Stepwise mutation of an antibody Fv against a HicA family toxin

The target is a bacterial HicA family toxin of a type II toxin-antitoxin system.

Target sequence (residues cited without a prefix): MLTPTQHTLDKLENLLKSAGYKVRYEKGNFKTGACLLQSSRMIVVNKFSNLESKVQAIAELIRQLEIDNEQLDDKQLAFLQQIRKTELQL

Starting Fv (heavy chain H: and light chain L:, each numbered sequentially): VH: QVQLVQSGAEVKKPGASVKVSCKASGYNFTRSYIHWVRQAPGQGLEWMGWINPYDGGTNYAQKVQGRVTMTADTSTSTAYMDLRSLRSDDTAVYYCARQRTFYTETVWGQGTTVTVSS VL: DIVMTQTPLSLSVTPGQPASISCKSSQSSSPIIMILGFYWYLQKPGQPPQLLIYEGSKRSSGVPDRFSGSGSGTDFTLKISRVEAEDVGIYYCMQKLKQLATFGQGTKVEIK

This is the structural model for those sequences.
């Protein structure tokens, strides 16, 4: 279970950045999602969504995205396992 | 230099099992998935599944689900593919491959020929 | 499971002429998920497969610039601008999706 704190959001963002994604926060009427812009792998986070929604949306994206484990440190790799296990343990 | 070295050729009878090994060197074994791919004589490539050596997690192709077990021994940096209840149509060259996500080199083992015949 | 359909299944090409191979997926996802999981491989006679293209269009290390990949969604294309003798072999597309992978049937490329 991921706790929806700013600390958790920072860890999620840093995991994505280490894995080769760029993370941007933008204002607008859109769902947080991933896109490919000029070969850049972008995660665009809806700045207006609340902290719980941000944490949930980014965790779900990480479960779908390819992640290069060699770019992660041991703490990030353990965190990635936690993210994947929380979906699988229903 | 990244290298995957597989065990030698095997000849098996129908109903038996085979266990192919794949010893990795030149990278952190726990940080890349190992894929298993087979190729029957004169046929195309068939993906069988992957193992994550970090946590032992696996995912298998539907065609071999229930007959295959993939394992990893981190102390020896060796992945294993165990295929049970062999049939003649399991005759193939079996490859292990390390594919690093987003990057540029995929390293394949040399292949292991498994022949299933009466 | 995903089905990957390649066309054509074989090509006979005059040296120096272009070649084009198409690959279609039976399933779809968001465009970025499809592209990030899309690969082209070449298997030369008597060798294990080797990676040519990753992320739909990026060349693997040491792959000549006469190879180019393109496409999006469920449709991807490999082009060889000028086929050379060393390009002979069987070309496979491969799609990763939902933590599974599937190869296409292969396209055999020969020199005429």
């Amino acid at each position: 279970m991921l706790t929806p704190t700013q600390h958790t959001l920072d860890k999620l963002e840093n995991l994505l950045k280490s894995a080769g994604y760029k993370v941007r926060y933008e204002k607008g009427n859109f769902k947080t999602g991933a896109c490919l812009l000029q070969s850049s792998r972008m995660i665009v986070v809806n700045k207006f969504s609340n902290l719980e929604s941000k944490v949930q949306a980014i965790a779900e994206l990480i479960r779908q995205l390819e992640i290069d484990n060699e770019q992660l440190d041991d703490k990030q790799l353990a965190f990635l396992q936690q993210i994947r296990k929380t979906e699988l343990q229903l | 230099q990244v290298q995957l070295v597989q065990s030698g050729a095997e000849v098996k009878k129908p109903g038996a099992s085979v266990k192919v090994s794949c010893k990795a060197s030149g990278y952190n074994f726990t940080r890349s998935y190992i894929h298993w791919v087979r190729q029957a004589p004169g046929q195309g490539l068939e993906w069988m599944g992957w193992i994550n050596p970090y946590d032992g997690g696996t995912n298998y192709a539907q065609k071999v689900q229930g007959r295959v077990t993939m394992t990893a021994d981190t102390s020896t940096s060796t992945a294993y593919m165990d295929l049970r209840s062999l049939r003649s149509d399991d005759t193939a060259v079996y490859y292990c491959a390390r594919q690093r996500t987003f990057y540029t080199e995929t390293v394949w083992g040399q292949g292991t020929t498994v022949t299933v015949s009466s | 499971d995903i089905v990957m359909t390649q066309t054509p299944l074989s090509l006979s090409v005059t040296p120096g002429q272009p070649a084009s191979i198409s690959c279609k997926s039976s399933q779809s996802s968001s465009p970025i998920i499809m592209i990030l999981g899309f690969y082209w491989y070449l298997q030369k006679p008597g060798q294990p497969p080797q990676l040519l293209i990753y992320e739909g269009s990026k060349r693997s290390s040491g792959v000549p610039d006469r190879f180019s990949g393109s496409g999006s969604g469920t449709d991807f294309t490999l082009k060889i601008s000028r086929v050379e003798a060393e390009d002979v072999g069987i070309y496979y597309c491969m799609q990763k999706l939902k933590q599974l992978a599937t190869f296409g049937q292969g396209t055999k490329v020969e020199i005429k």

All structures and binding outcomes here are predictions, with no experimental measurements behind them.

In round 1, with H:R31Q + L:Y39W, the modelled complex seems about as tightly bound. In CDR-H1, glutamine gives up the H:Arg31 salt bridge to Asp74, while backbone hydrogen bonds form with Asn69 and Glu70, possibly compensating. L:Trp39 finds no steady partner, and H:Arg100 loses Asp68. The starting design remains the running best.

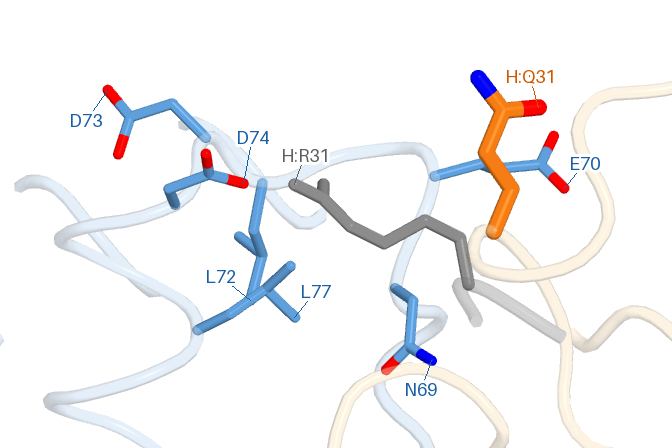
H:R31Q near Asn69, Glu70 and Asp74, with the old side chain gray, the new one orange and target residues blue. In every panel, a dashed line is a polar contact in that particular model; some don't hold up in repeat predictions, and the text doesn't count them.

Round 2 scores variant H:F102Q against the target: essentially no change in predicted affinity. In CDR-H3, H:Phe102 lies against Tyr21, Arg41 and Glu66. Glutamine hydrogen-bonds to Arg41 and the backbones of Ala19 and Glu66, apparently an even trade of packing for polar contacts. It is not kept.

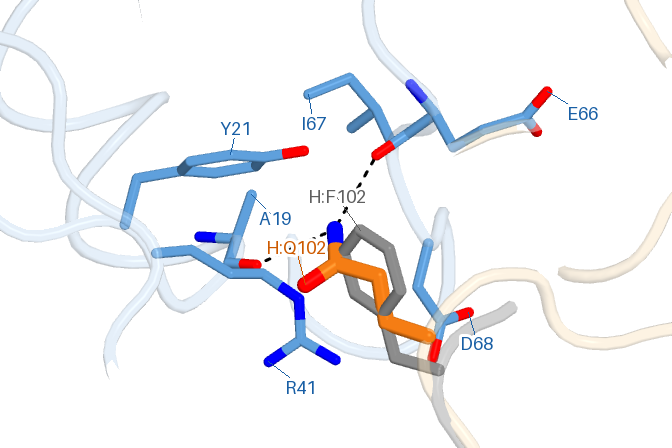
H:F102Q near Ala19, Tyr21, Arg41 and Glu66.

Round 3 tests H:Y54R + H:Y103F; the computed verdict is inconsequential. In CDR-H2, arginine retains the tyrosine's contact with Leu77 and exchanges Gln81 for a salt bridge to Asp74. H:Tyr103 only grazes Asp68 and Gln71, so phenylalanine, with no steady contact, probably forfeits little. Neither is retained.

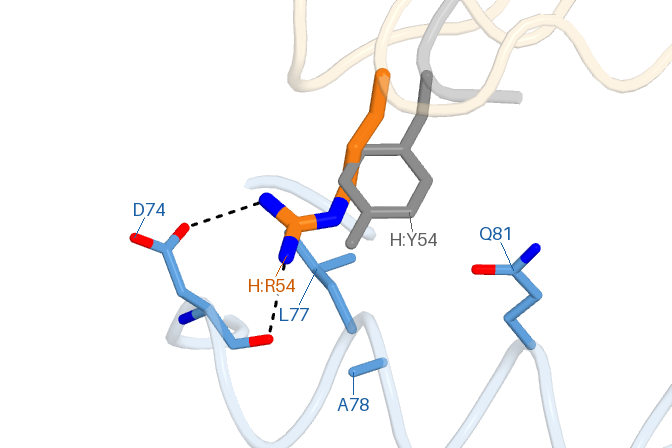
H:Y54R near Asp74, Leu77 and Gln81.

In round 4, with H:F102H + L:I32V, the modelled complex seems more tightly bound. Histidine stays against Arg41 and adds hydrogen bonds to Tyr21 and the Glu66 backbone, while L:Val32 in CDR-L1 covers Ala34, Cys35 and Leu36 as isoleucine does. A ring that also hydrogen-bonds plausibly suits this partly polar site, but neither mutation is tested alone. The pair becomes the running best.

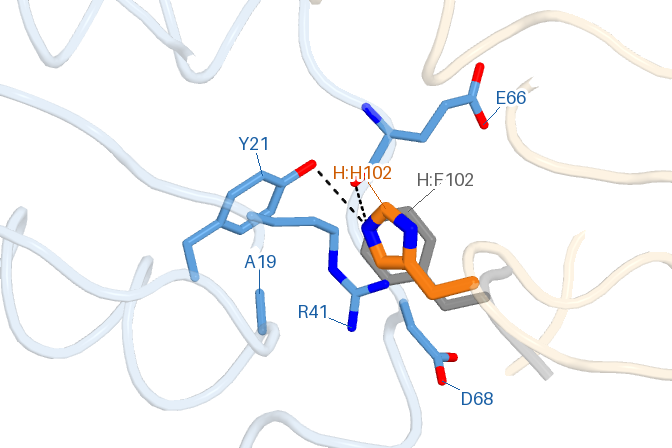
H:F102H near Tyr21, Arg41 and Glu66.

Round 5 scores variant H:Y103S + L:L36E: a loss in predicted affinity. Serine drops the contacts that H:Tyr103 now makes with Asp68 and Gln71. In CDR-L1, L:Leu36 rests against Arg41, and glutamate adds a salt bridge there and a hydrogen bond to Tyr21. These may not repay the cost of stripping water from a carboxylate, although either mutation could be responsible. Both are discarded.

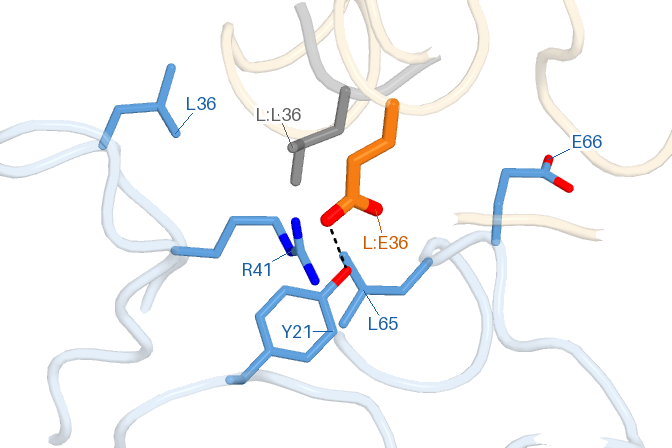
L:L36E near Tyr21 and Arg41.

Round 6 tests H:R31K; the computed verdict is inconsequential. Lysine preserves contact with Glu70, Leu77 and the Leu72 backbone but lacks the Asp74 salt bridge, which again appears dispensable. Arginine stays.

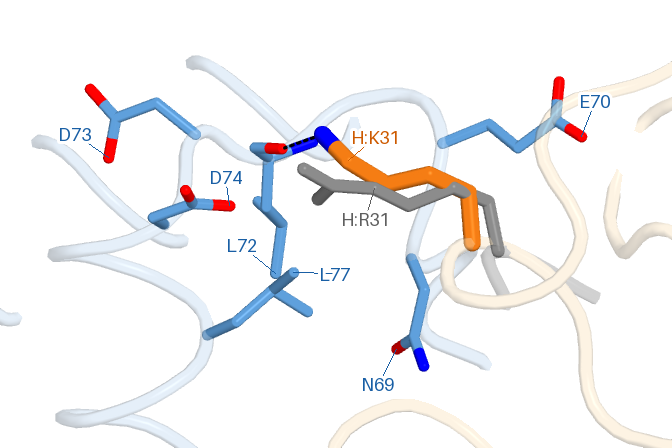
H:R31K near Glu70, Leu72, Asp74 and Leu77.

In round 7, with H:R31K + L:L36N, the modelled complex seems far more loosely bound. The Fv cannot be placed reliably, so contacts offer no explanation. Since H:R31K alone is neutral, suspicion falls on replacing the leucine beside Arg41 with polar asparagine, or on the combination. The running best is unchanged.

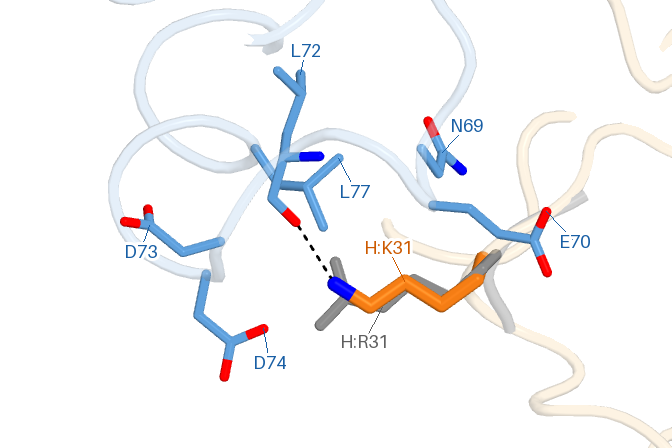
H:R31K with Asn69, Glu70, Asp74 and Leu77.

Round 8 scores variant H:R100T + L:L36I: a loss in predicted affinity. H:Arg100 in CDR-H3 forms salt bridges with Asp68 and Glu70, whereas threonine reaches only Asp68, which it hydrogen-bonds. H:His102 also loses its bonds to Tyr21 and Glu66, although L:Ile36 extends its packing to those residues. Removing a positive charge from this acidic patch is a plausible but unisolated cause. Neither is kept.

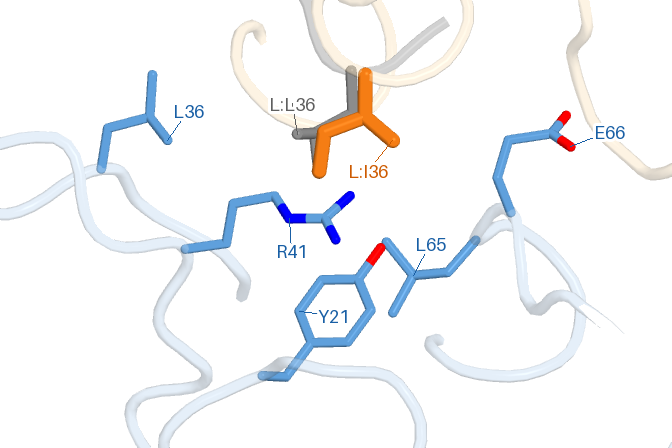
L:L36I near Tyr21, Arg41 and Glu66.

Round 9 tests H:S32A; the computed verdict is inconsequential. In the running best, this CDR-H1 serine only brushes Glu70, and alanine only brushes Asn69, suggesting that the hydroxyl contributes little. Serine remains.

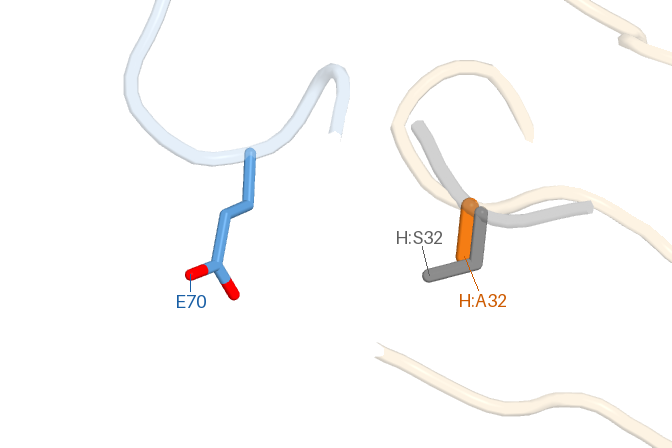
H:S32A near Glu70.

In round 10, with H:H102L, the modelled complex seems about as tightly bound. Leucine loses the histidine's hydrogen bonds but fits against Tyr21, Arg41 and Glu66, and its backbone bonds to Arg41. The site appears to accept quite different chemistries, which cautions against crediting round 4 to those hydrogen bonds. Histidine stays.

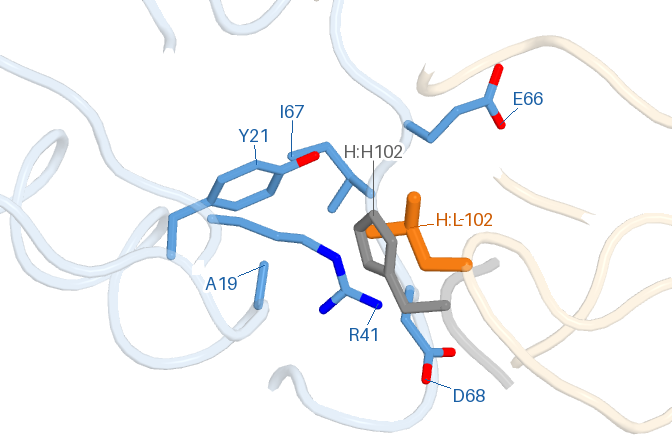
H:H102L near Tyr21, Arg41 and Glu66.

Round 11 scores variant L:Q99W: essentially no change in predicted affinity. This CDR-L3 glutamine skims Arg63 and Arg84, while tryptophan hydrogen-bonds to the Arg63 backbone and leans on Arg84. The contacts do not explain why this brings no benefit. Glutamine is retained.

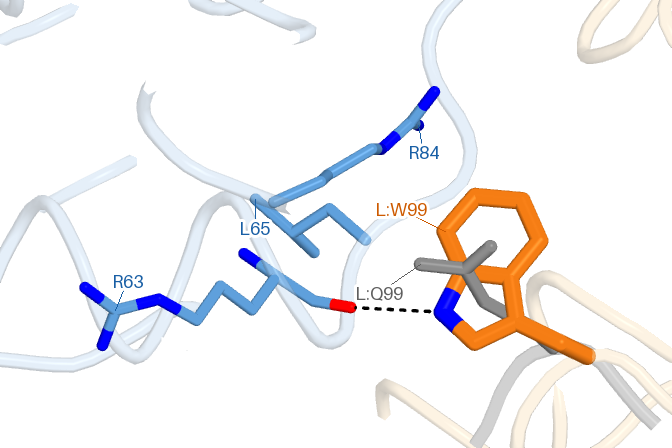
L:Q99W near Arg63 and Arg84.

Round 12 tests H:Y33Q + H:N52S; the computed verdict is inconsequential. The hydrogen bond from H:Tyr33 in CDR-H1 to Arg84 disappears, but L:Gln99 takes it over, perhaps offsetting the loss. H:Ser52 in CDR-H2 is as peripheral as the asparagine. Neither is carried forward.

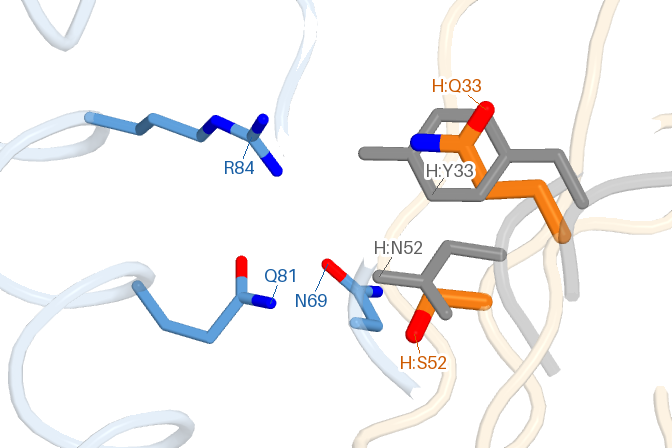
H:Y33Q + H:N52S near Asn69, Gln81 and Arg84.

In round 13, with H:H102I + L:K96Y, the modelled complex seems more loosely bound. Isoleucine leaves Tyr21, Arg41 and Glu66, bonding instead to Asp68 through its backbone. In CDR-L3, tyrosine still touches Glu66 but cannot replace the lysine's salt bridge, and H:Arg100 loses its bridges to Asp68 and Glu70. Disrupted charge pairing may explain the result, though the mutations' effects cannot be separated. Both are discarded.

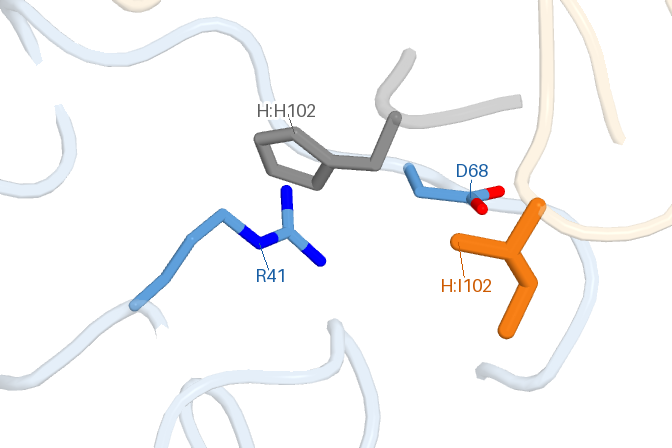
H:H102I near Arg41 and Asp68, with the old binder laid onto the new pose.

Round 14 scores variant H:T101P: a gain in predicted affinity. Proline gives up the threonine's hydrogen bond to Glu66 but nestles against Ile67 as well as Glu66 and Asp68. Meanwhile, H:Tyr103 releases Asp68 and Gln71. Proline restricts the backbone, so it may hold CDR-H3 in a shape that fits this target loop. This variant becomes the running best.

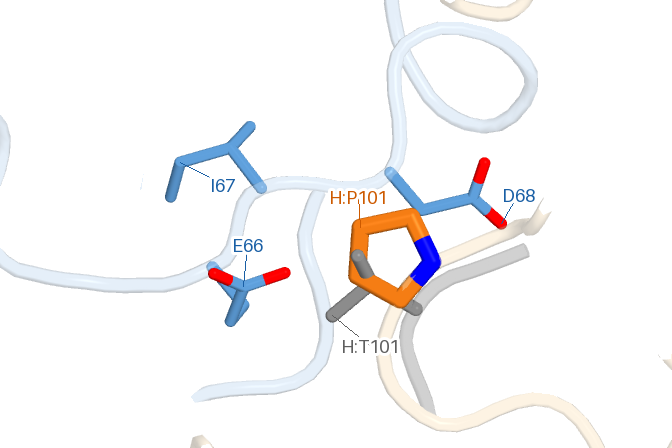
H:T101P near Glu66, Ile67 and Asp68.

Round 15 tests H:Y103T + L:K98R; the computed verdict is strongly beneficial. Neither H:Tyr103 nor its replacement holds a steady contact. In CDR-L3, however, arginine replaces an unengaged lysine, forms salt bridges with the helical residues Glu60 and Glu87, and lies against Gln64. L:Tyr39 also gains a hydrogen bond to Glu66, while H:Glu105 approaches the like-charged Glu70. The broad guanidinium group linking carboxylates is a plausible source of the gain, although no variant isolates it. Both mutations enter the running best.

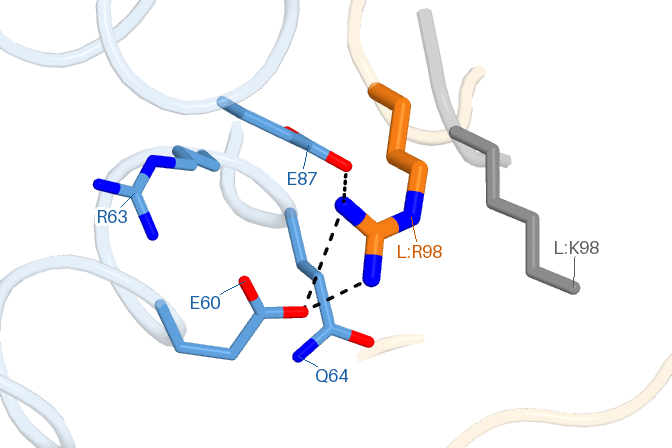
L:K98R near Glu60, Gln64 and Glu87.

In round 16, with H:Y54W, the modelled complex seems about as tightly bound. Tryptophan keeps the tyrosine's contacts with Asp74 and Leu77, adds a hydrogen bond to Asp74 and reaches Ala78. As in round 3, this helical surface appears indifferent among the large side chains tried. Tyrosine stays.

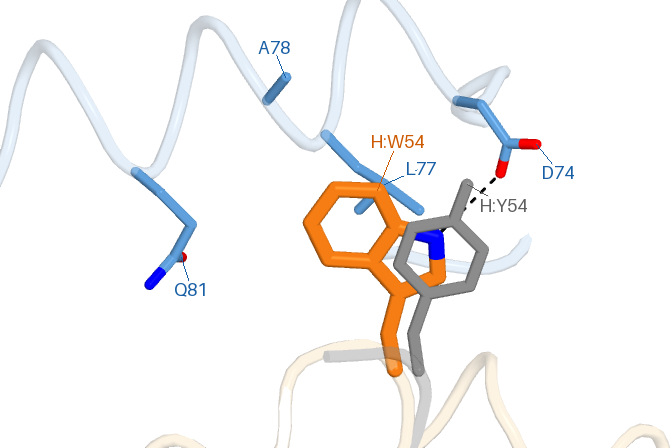
H:Y54W near Asp74, Leu77 and Ala78.

The overall best is the round 15 design, carrying H:T101P + H:F102H + H:Y103T + L:I32V + L:K98R. It is predicted to bind far better than the start, with a confidently modelled interface.

Final Fv: VH: QVQLVQSGAEVKKPGASVKVSCKASGYNFTRSYIHWVRQAPGQGLEWMGWINPYDGGTNYAQKVQGRVTMTADTSTSTAYMDLRSLRSDDTAVYYCARQRPHTTETVWGQGTTVTVSS VL: DIVMTQTPLSLSVTPGQPASISCKSSQSSSPVIMILGFYWYLQKPGQPPQLLIYEGSKRSSGVPDRFSGSGSGTDFTLKISRVEAEDVGIYYCMQKLRQLATFGQGTKVEIK

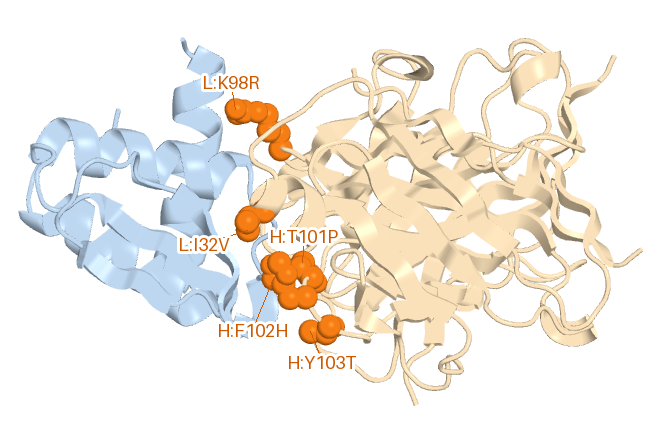
The whole final complex, with the target pale blue, the binder pale orange and side chains that differ from the start as orange spheres.

Against this target, the predictions favor positive side chains facing its acidic residues: H:Arg100 at Asp68, H:Arg98 at Glu70, L:Lys96 at Glu66, and L:Arg98 at Glu60 and Glu87. They favor H:Pro101 along the Glu66 to Asp68 loop, the only improvement traced to a single mutation. The preferred design also keeps aliphatic side chains in CDR-L1, with L:Val32 on the Ala34 to Leu36 strand, L:Ile33 on Gln64 and Leu65, and L:Leu36 against Arg41, whose charge is met by L:Glu55. Beside Tyr21 and Arg41, H:His102 and leucine serve about equally.

The predictions disfavor polar or acidic replacements for L:Leu36 and removal of the charge from H:Arg100 or L:Lys96, although each warning rests on paired mutations. H:Arg31, H:Ser32, H:Tyr33, H:Asn52, H:Tyr54 and L:Gln99 tolerate the substitutions tried, and added contacts there bring no predicted gain in affinity.